The target was a toxin-antitoxin system toxin component of the PIN family, from Chloroflexota.

Target sequence: MADELKLVLDTQVFLRALINPKSAAGALFADWSHIFMLVTCDQIDAEILDVLQRPKIRAKFPQITDSLIEQTRKLLLLADRVVVNENDIDAICRDPKDDIFLACAKRSQANYLVSEDKDLLVLERHHTTRILNIIEMLTILRESNRAE

Starting minibinder sequence: MSEKEKKDEKQLKAIKKRAKKVLKKINELSEDKEESEESREKKIKKIGKLLKRLYIPFIWFMIHADEDMMDEIMEIELFFFEIYIKFMKAVDQ

The two are predicted to dock like this:
């Protein structure tokens, strides 16, 4: 069976891509979202949508309109979803809030977890999932599709 | 034409091309009368995943597109709707 390329993004990578589409994080979606499948879970979606709805954040980033939030909700509903229960969460990270990304990646057998958080990056791998930063992910995508 | 406009046009052209490929797979699903139920179910699941991978880049494009792209966006939305309807009809056969 041909395997799908599955990515879990930490919340900060996703939000950076959404808010600043010209950034390296934005390029991940703009250039490659047809190649990979985004994987998420309810806890990650809830965090993303919570941050986007904070008045202080919306005041700082006026591009976060009601329309952007609604379209983001639709995009997350279209992503591949795994159910993460309490017993799926290993207590690994110094910040327990980061354990959800590892659990989501493990549950989905994601190829990559993309993060700029050094506490996640230092792990290098969680089960079959490689943990890497945005530039490393872009490099892999470009190299894997060079012959096309 | 600005660099942003050139990128937007290239992205829309790529989205349309991918949509046509998905439509071709839906037509193939409708045409194969001798296929087993198991094989048919696998094709339906695969096409559903391809539709998700078609929609996500398009939603991302809509989030960040300029207002002067609205006519092109509406054209693609109508095309995606036609593809979806054709897929649902093929599934029901």
């Amino acid at each position: 069976m041909a395997d799908e390329l599955k990515l879990v993004l930490d919340t900060q990578v996703f939000l950076r891509a959404l808010i600043n589409p010209k950034s390296a994080a934005g390029a991940l979606f703009a250039d490659w979202s047809h190649i990979f499948m985004l994987v998420t879970c309810d806890q990650i979606d809830a965090e993303i949508l919570d941050v986007l709805q904070r008045p202080k954040i919306r005041a700082k980033f006026p591009q976060i309109t009601d329309s952007l939030i609604e379209q983001t909700r639709k995009l997350l509903l279209l992503a591949d979803r795994v159910v993460v229960n309490e017993n799926d969460i290993d207590a690994i990270c110094r910040d327990p809030k980061d354990d959800i990304f590892l659990a989501c990646a493990k549950r989905s057998q994601a190829n990559y977890l993309v993060s700029e958080d050094k506490d996640l990056l230092v792990l290098e791998r969680h089960h079959t999932t490689r943990i890497l930063n945005i530039i490393e992910m872009l490099t892999i995508l470009r190299e894997s599709n060079r012959a096309e | 034409m600005s660099e942003k406009e050139k990128k937007d046009e290239k992205q829309l052209k790529a989205i349309k091309k991918r949509a046509k490929k998905v439509l071709k797979k839906i037509n193939e699903l409708s045409e194969d009368k001798e296929e087993s139920e198991e094989s048919r179910e696998k094709k339906i699941k695969k096409i559903g995943k391809l539709l998700k991978r078609l929609y996500i880049p398009f939603i991302w494009f809509m989030i960040h597109a300029d207002e002067d792209m609205m006519d092109e966006i509406m054209e693609i939305e109508l095309f995606f709707f036609e593809i979806y309807i054709k897929f649902m009809k093929a599934v029901d056969q």

All structures and effects on binding described here were computed predictions, plausible perhaps, but never measured.

The first candidate, P57->W in the binder's second helix, was predicted to bind more tightly than the starting design. Proline had rested against target S33 and H34; tryptophan kept both contacts and added a hydrogen bond to the backbone of target A30. The indole offers a broad face and an NH donor, and either may have helped. This candidate became the parent sequence.

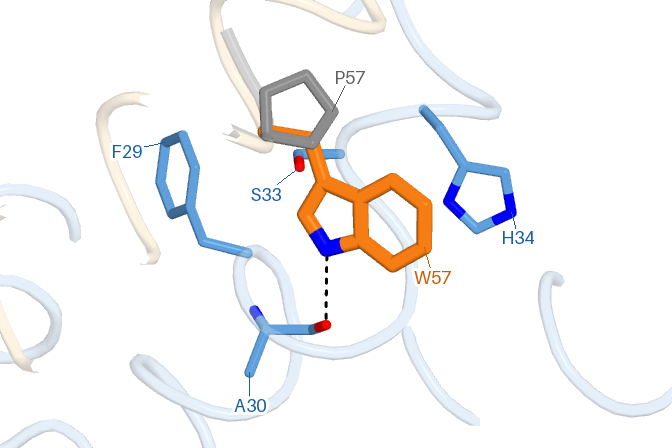
P57->W beside target F29, A30, S33 and H34, with the old side chain gray, the new one orange and target residues blue. Only one of the repeated predictions is pictured each time, with dashes for its possible hydrogen bonds; the discussion ignores those that don't recur across predictions.

Further along that helix, I63->V came out behind in the prediction and was dropped. Isoleucine had touched target L18, L68 and Q71, whereas valine reached only L68 and Q71. Being a carbon shorter, it probably filled this largely nonpolar patch less well.

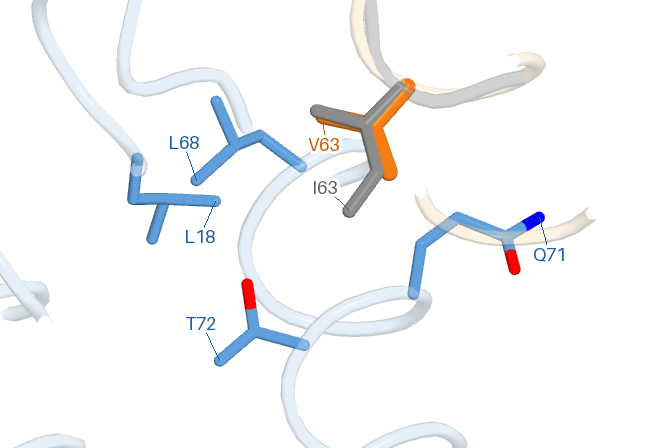
I63->V with target L18, L68, Q71 and T72.

With K52->R, also in helix 2, predicted affinity rose. Lysine had lain against target M37 and formed a salt bridge with D80. Arginine did the same, but also packed against target L78 and hydrogen-bonded to the backbone of L78 and A79, presumably because its guanidinium can donate in several directions at once. Nearby, binder K49 gained a salt bridge to target D80, though it also came close to the like charge of target K6. The replacement was kept.

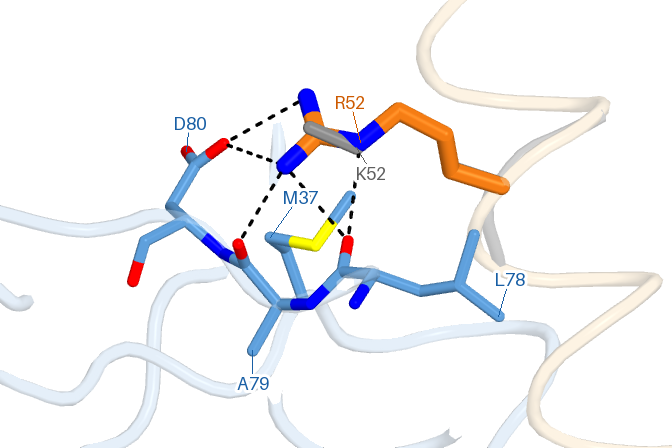
K52->R with target M37, L78, A79 and D80.

R18->P, in the binder's first helix, was predicted to be harmless but no improvement, so the parent sequence stood. Arginine had leaned on target H34, and proline found no lasting partner. That contact apparently mattered little, and even proline's tendency to disturb helices carried no evident cost.

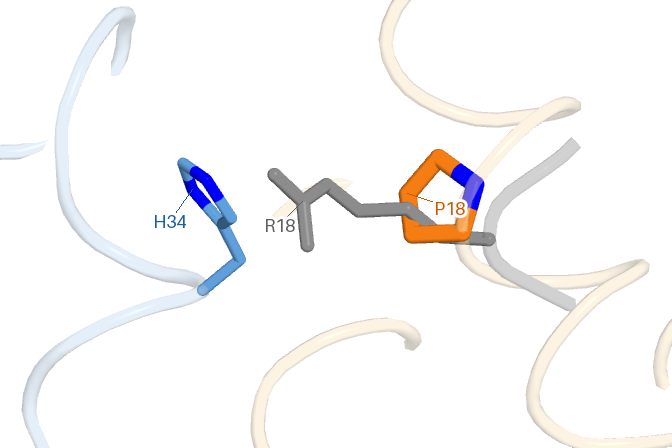
R18->P with target H34.

The next candidate, H64->Y in helix 2, was predicted to bind more weakly and was set aside. Histidine had hydrogen-bonded to the backbone of target L18 and sat against P21. Tyrosine stayed on P21, moved the hydrogen bond to the backbone of target A17 and reached A30. Farther off, binder K49 lost its salt bridge to target D80, and binder R52 its bond to target A79, suggesting that the longer ring had nudged the whole helix.

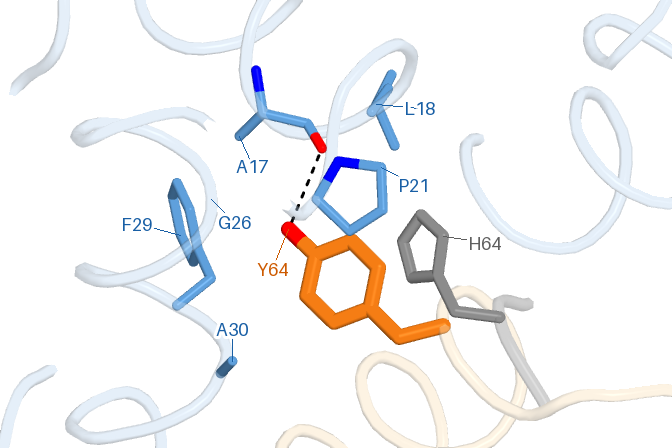
H64->Y with target A17, L18, P21, G26, F29 and A30.

When R52->Y was tried, predicted affinity fell sharply. Arginine had engaged target M37, L78, A79 and D80, but the tyrosine candidate could not be placed reliably, leaving no new contacts to compare. A neutral ring cannot form the salt bridge or reproduce arginine's spread of hydrogen bonds, which may explain the loss. Arginine stayed.

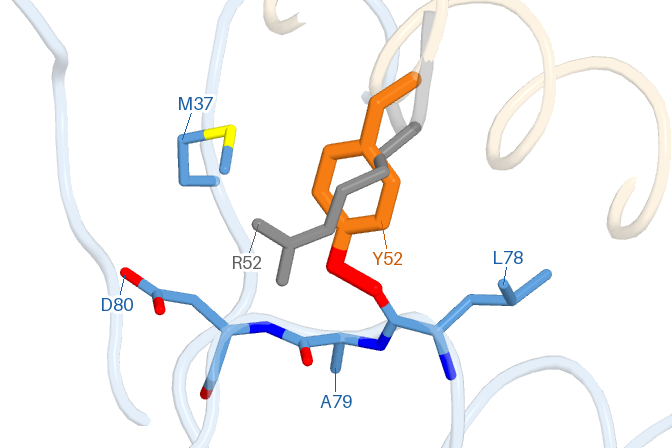
R52->Y with target M37, L78, A79 and D80.

The replacement I63->Y was predicted to be harmful and was not kept. Tyrosine retained isoleucine's contacts with target L18, L68 and Q71, added L75, and hydrogen-bonded to both the side chain and backbone of T72. However, binder W57 came away from target S33, and binder I59 from target Q71. The bulky ring seemed to win its contacts at its neighbours' expense.

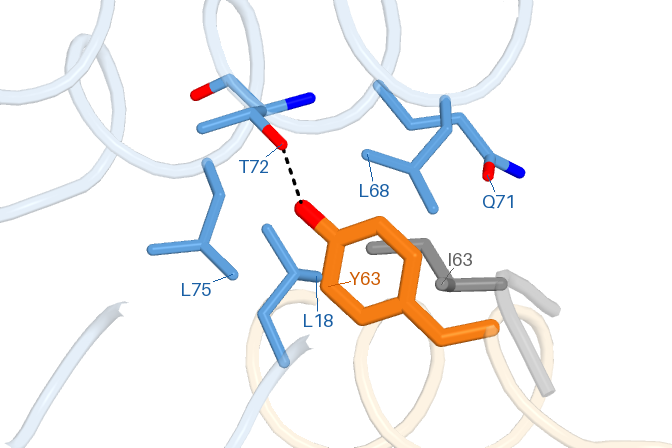
I63->Y with target L18, L68, Q71, T72 and L75.

A turn earlier in the helix, W60->Y came out ahead in the prediction and entered the parent sequence. Tryptophan had packed against target A17, L18 and F29; tyrosine lay against A17, F29 and A30 and hydrogen-bonded to the backbone of A17. Target L18 now met binder H64 and no longer touched binder I63. The likely advantage was a smaller ring that preserved aromatic packing while bringing a hydroxyl to the target's main chain.

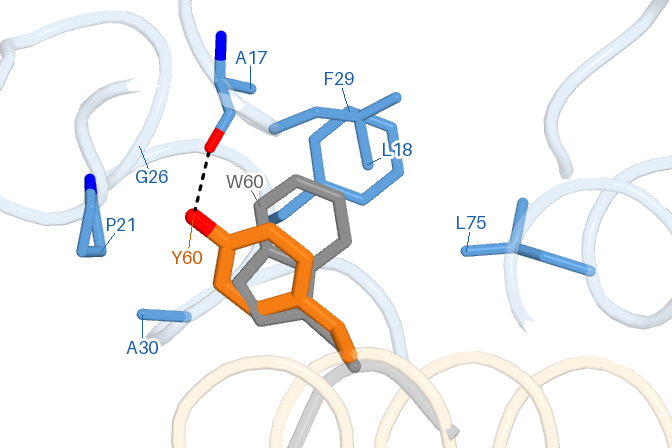
W60->Y with target A17, L18, P21, G26, F29, A30 and L75.

On this new background, I63->M left predicted affinity about the same and was not adopted. Where isoleucine touched target L68 and Q71, methionine touched L18, Q71 and T72, and binder Y60 picked up target P21. A flexible nonpolar chain of similar size appeared to be an even trade.

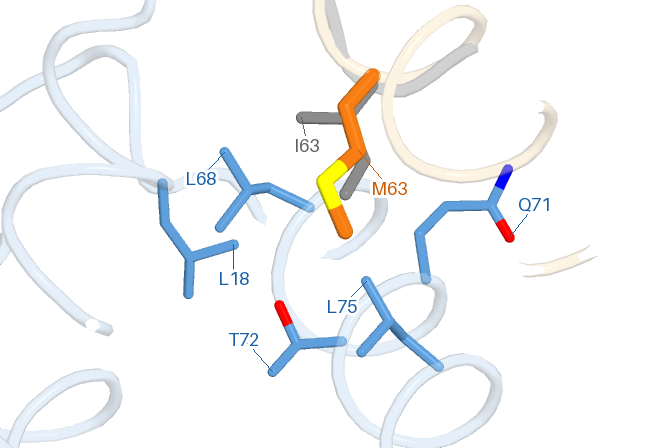
I63->M with target L18, L68, Q71, T72 and L75.

K25->D reversed a charge in helix 1 and was neutral in the prediction. Neither lysine nor aspartate made persistent contact with the target, which probably explains the indifference. The parent sequence kept its lysine.

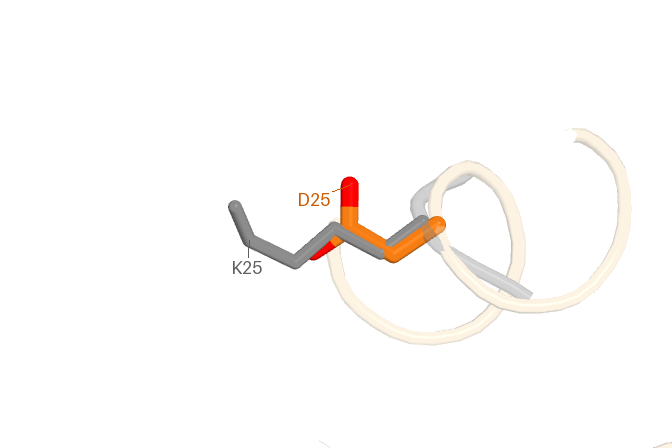
K25->D, with no target residue near enough to draw.

Near the binder's N terminus, K4->Q was predicted to make no real difference and was left behind. Lysine had no stable partner on the target, and glutamine only grazed target K22, seemingly too lightly to matter.

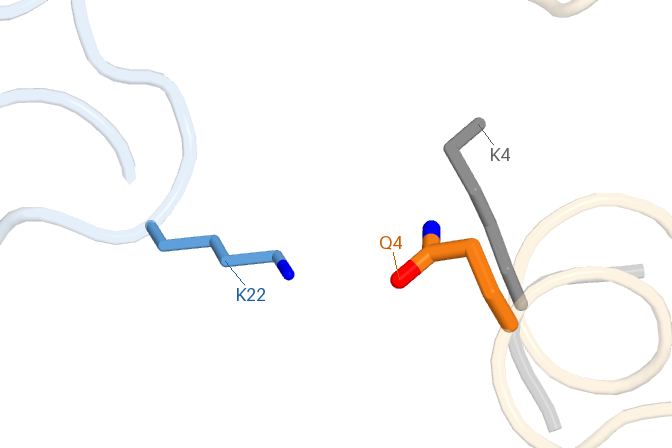
K4->Q with target K22.

The candidate carrying E72->R, in helix 3, came out level with the parent sequence in the prediction and did not displace it. Neither side chain engaged the target in any sustained way, so the reversed charge had little to act on.

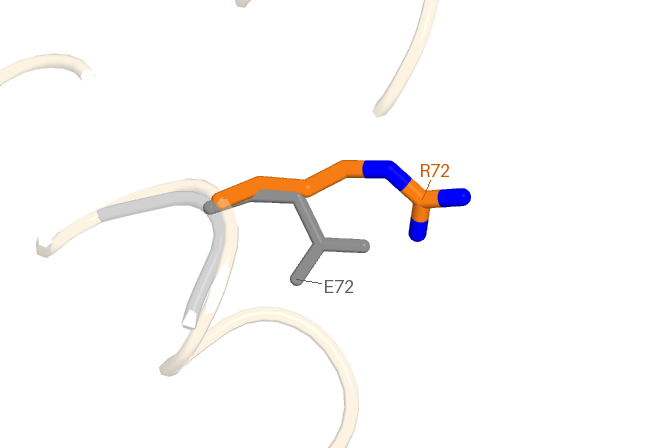
E72->R, with no target residue close enough to show.

Back in helix 2, I63->E was predicted to bind far more weakly and was rejected. Glutamate still touched target L68 and found a hydrogen bond to S67, but gave up isoleucine's contact with Q71. Binder H64 also stopped packing against target L18, and binder R18 against target H34, although binder Q11 gained a hydrogen bond to target D31. Stripping water from a carboxylate beside leucines is costly, and the new bonds presumably could not repay that.

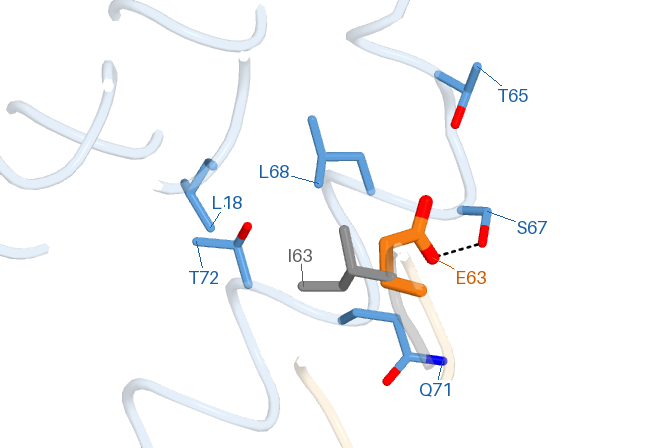
I63->E with target L18, T65, S67, L68, Q71 and T72.

At the same position, I63->F lowered predicted affinity, and isoleucine remained. Phenylalanine kept target Q71 and exchanged L68 for L18 and L75, while binder H64 lost its packing against target L18. Taken with tyrosine, this suggested that a rigid aromatic ring fitted poorly here, and that hydrophobicity alone was not enough.

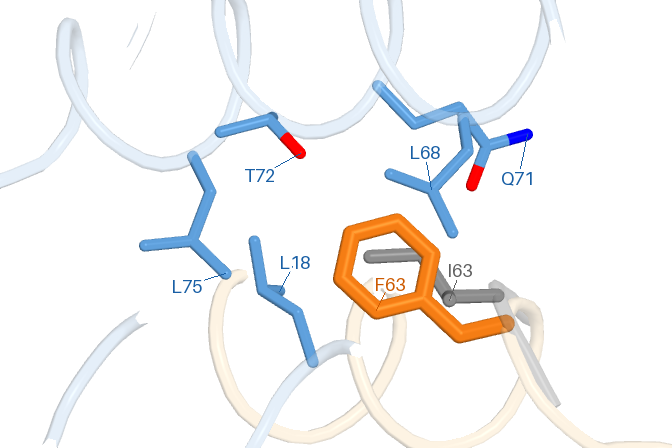
I63->F with target L18, L68, Q71, T72 and L75.

E41->R, early in helix 2, had no appreciable effect on predicted binding and was not carried forward. Neither residue held a contact with the target. Elsewhere, binder R18 gained a salt bridge to target E148 and binder K49 lost its packing against target E4, with no apparent net consequence.

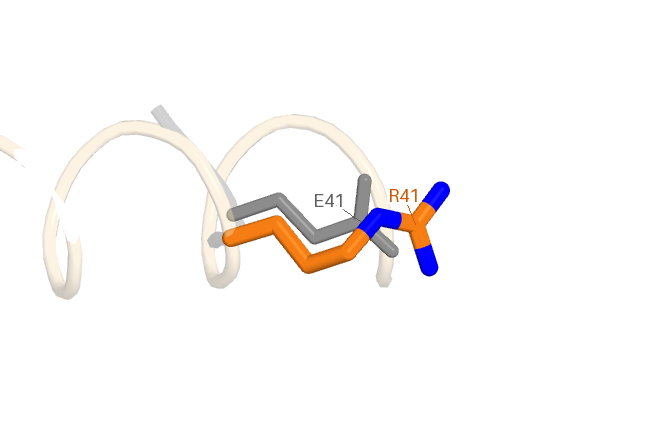
E41->R, with no target residue within drawing range.

In helix 1, Q11->R was predicted to be harmless, without any gain, and the parent sequence was retained. Glutamine had hydrogen-bonded to the backbone of target A30. Arginine instead rested on A30 and formed a salt bridge with target D31, while binder R18 paired with target E148. Such ion pairs compete with water, and may have been worth no more than the bond they replaced.

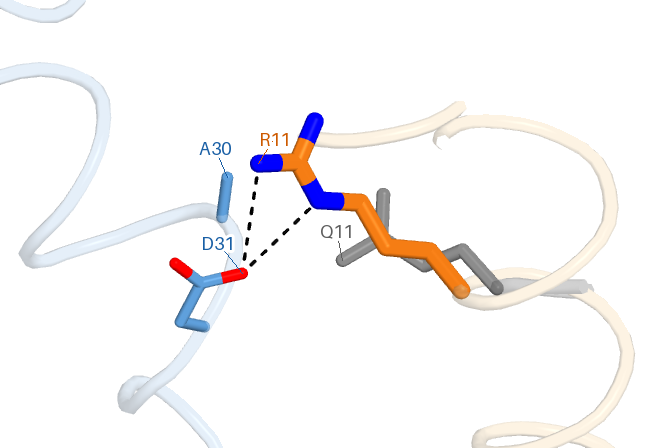
Q11->R with target A30 and D31.

The best design overall was therefore K52->R + P57->W + W60->Y. It came out far ahead of the starting design in the prediction, and its interface was modelled with confidence.

Final sequence: MSEKEKKDEKQLKAIKKRAKKVLKKINELSEDKEESEESREKKIKKIGKLLRRLYIWFIYFMIHADEDMMDEIMEIELFFFEIYIKFMKAVDQ

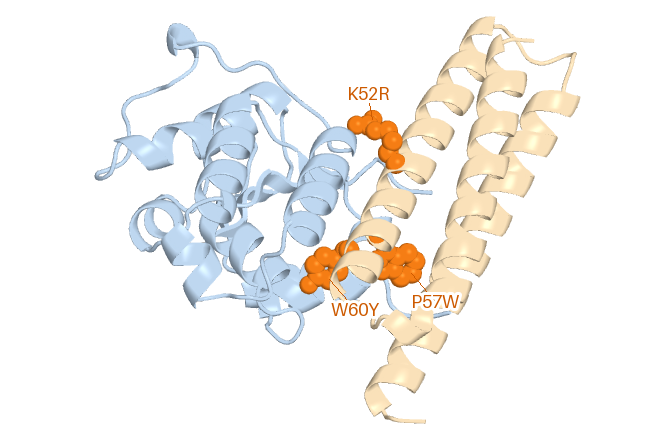
The whole final complex, with the target pale blue, the binder pale orange and the side chains from K52->R + P57->W + W60->Y as orange spheres.

Against this target, the predictions favored an interface carried by binder helix 2, with side chains that both packed and hydrogen-bonded to the target's backbone. That meant arginine at 52 for target L78 and A79 and the charge of D80, tryptophan at 57 for target A30, S33 and H34, and tyrosine at 60 for target A17 and F29. Position 63 did best with a medium-sized nonpolar chain, isoleucine or methionine, and at 64 histidine was preferred to tyrosine beside target L18 and P21. Binder K49 and R53 supplied positive charge toward target E4, and binder Y55, I56 and I59 covered the target helix around L75 and L78, though none of these was varied.

The predictions argued most strongly against tyrosine at 52 and glutamate at 63, and also against shrinking 63 to valine or enlarging it to an aromatic ring. Replacements at the rim or away from the interface, at binder positions 4, 11, 18, 25, 41 and 72, were tolerated but brought no predicted gain.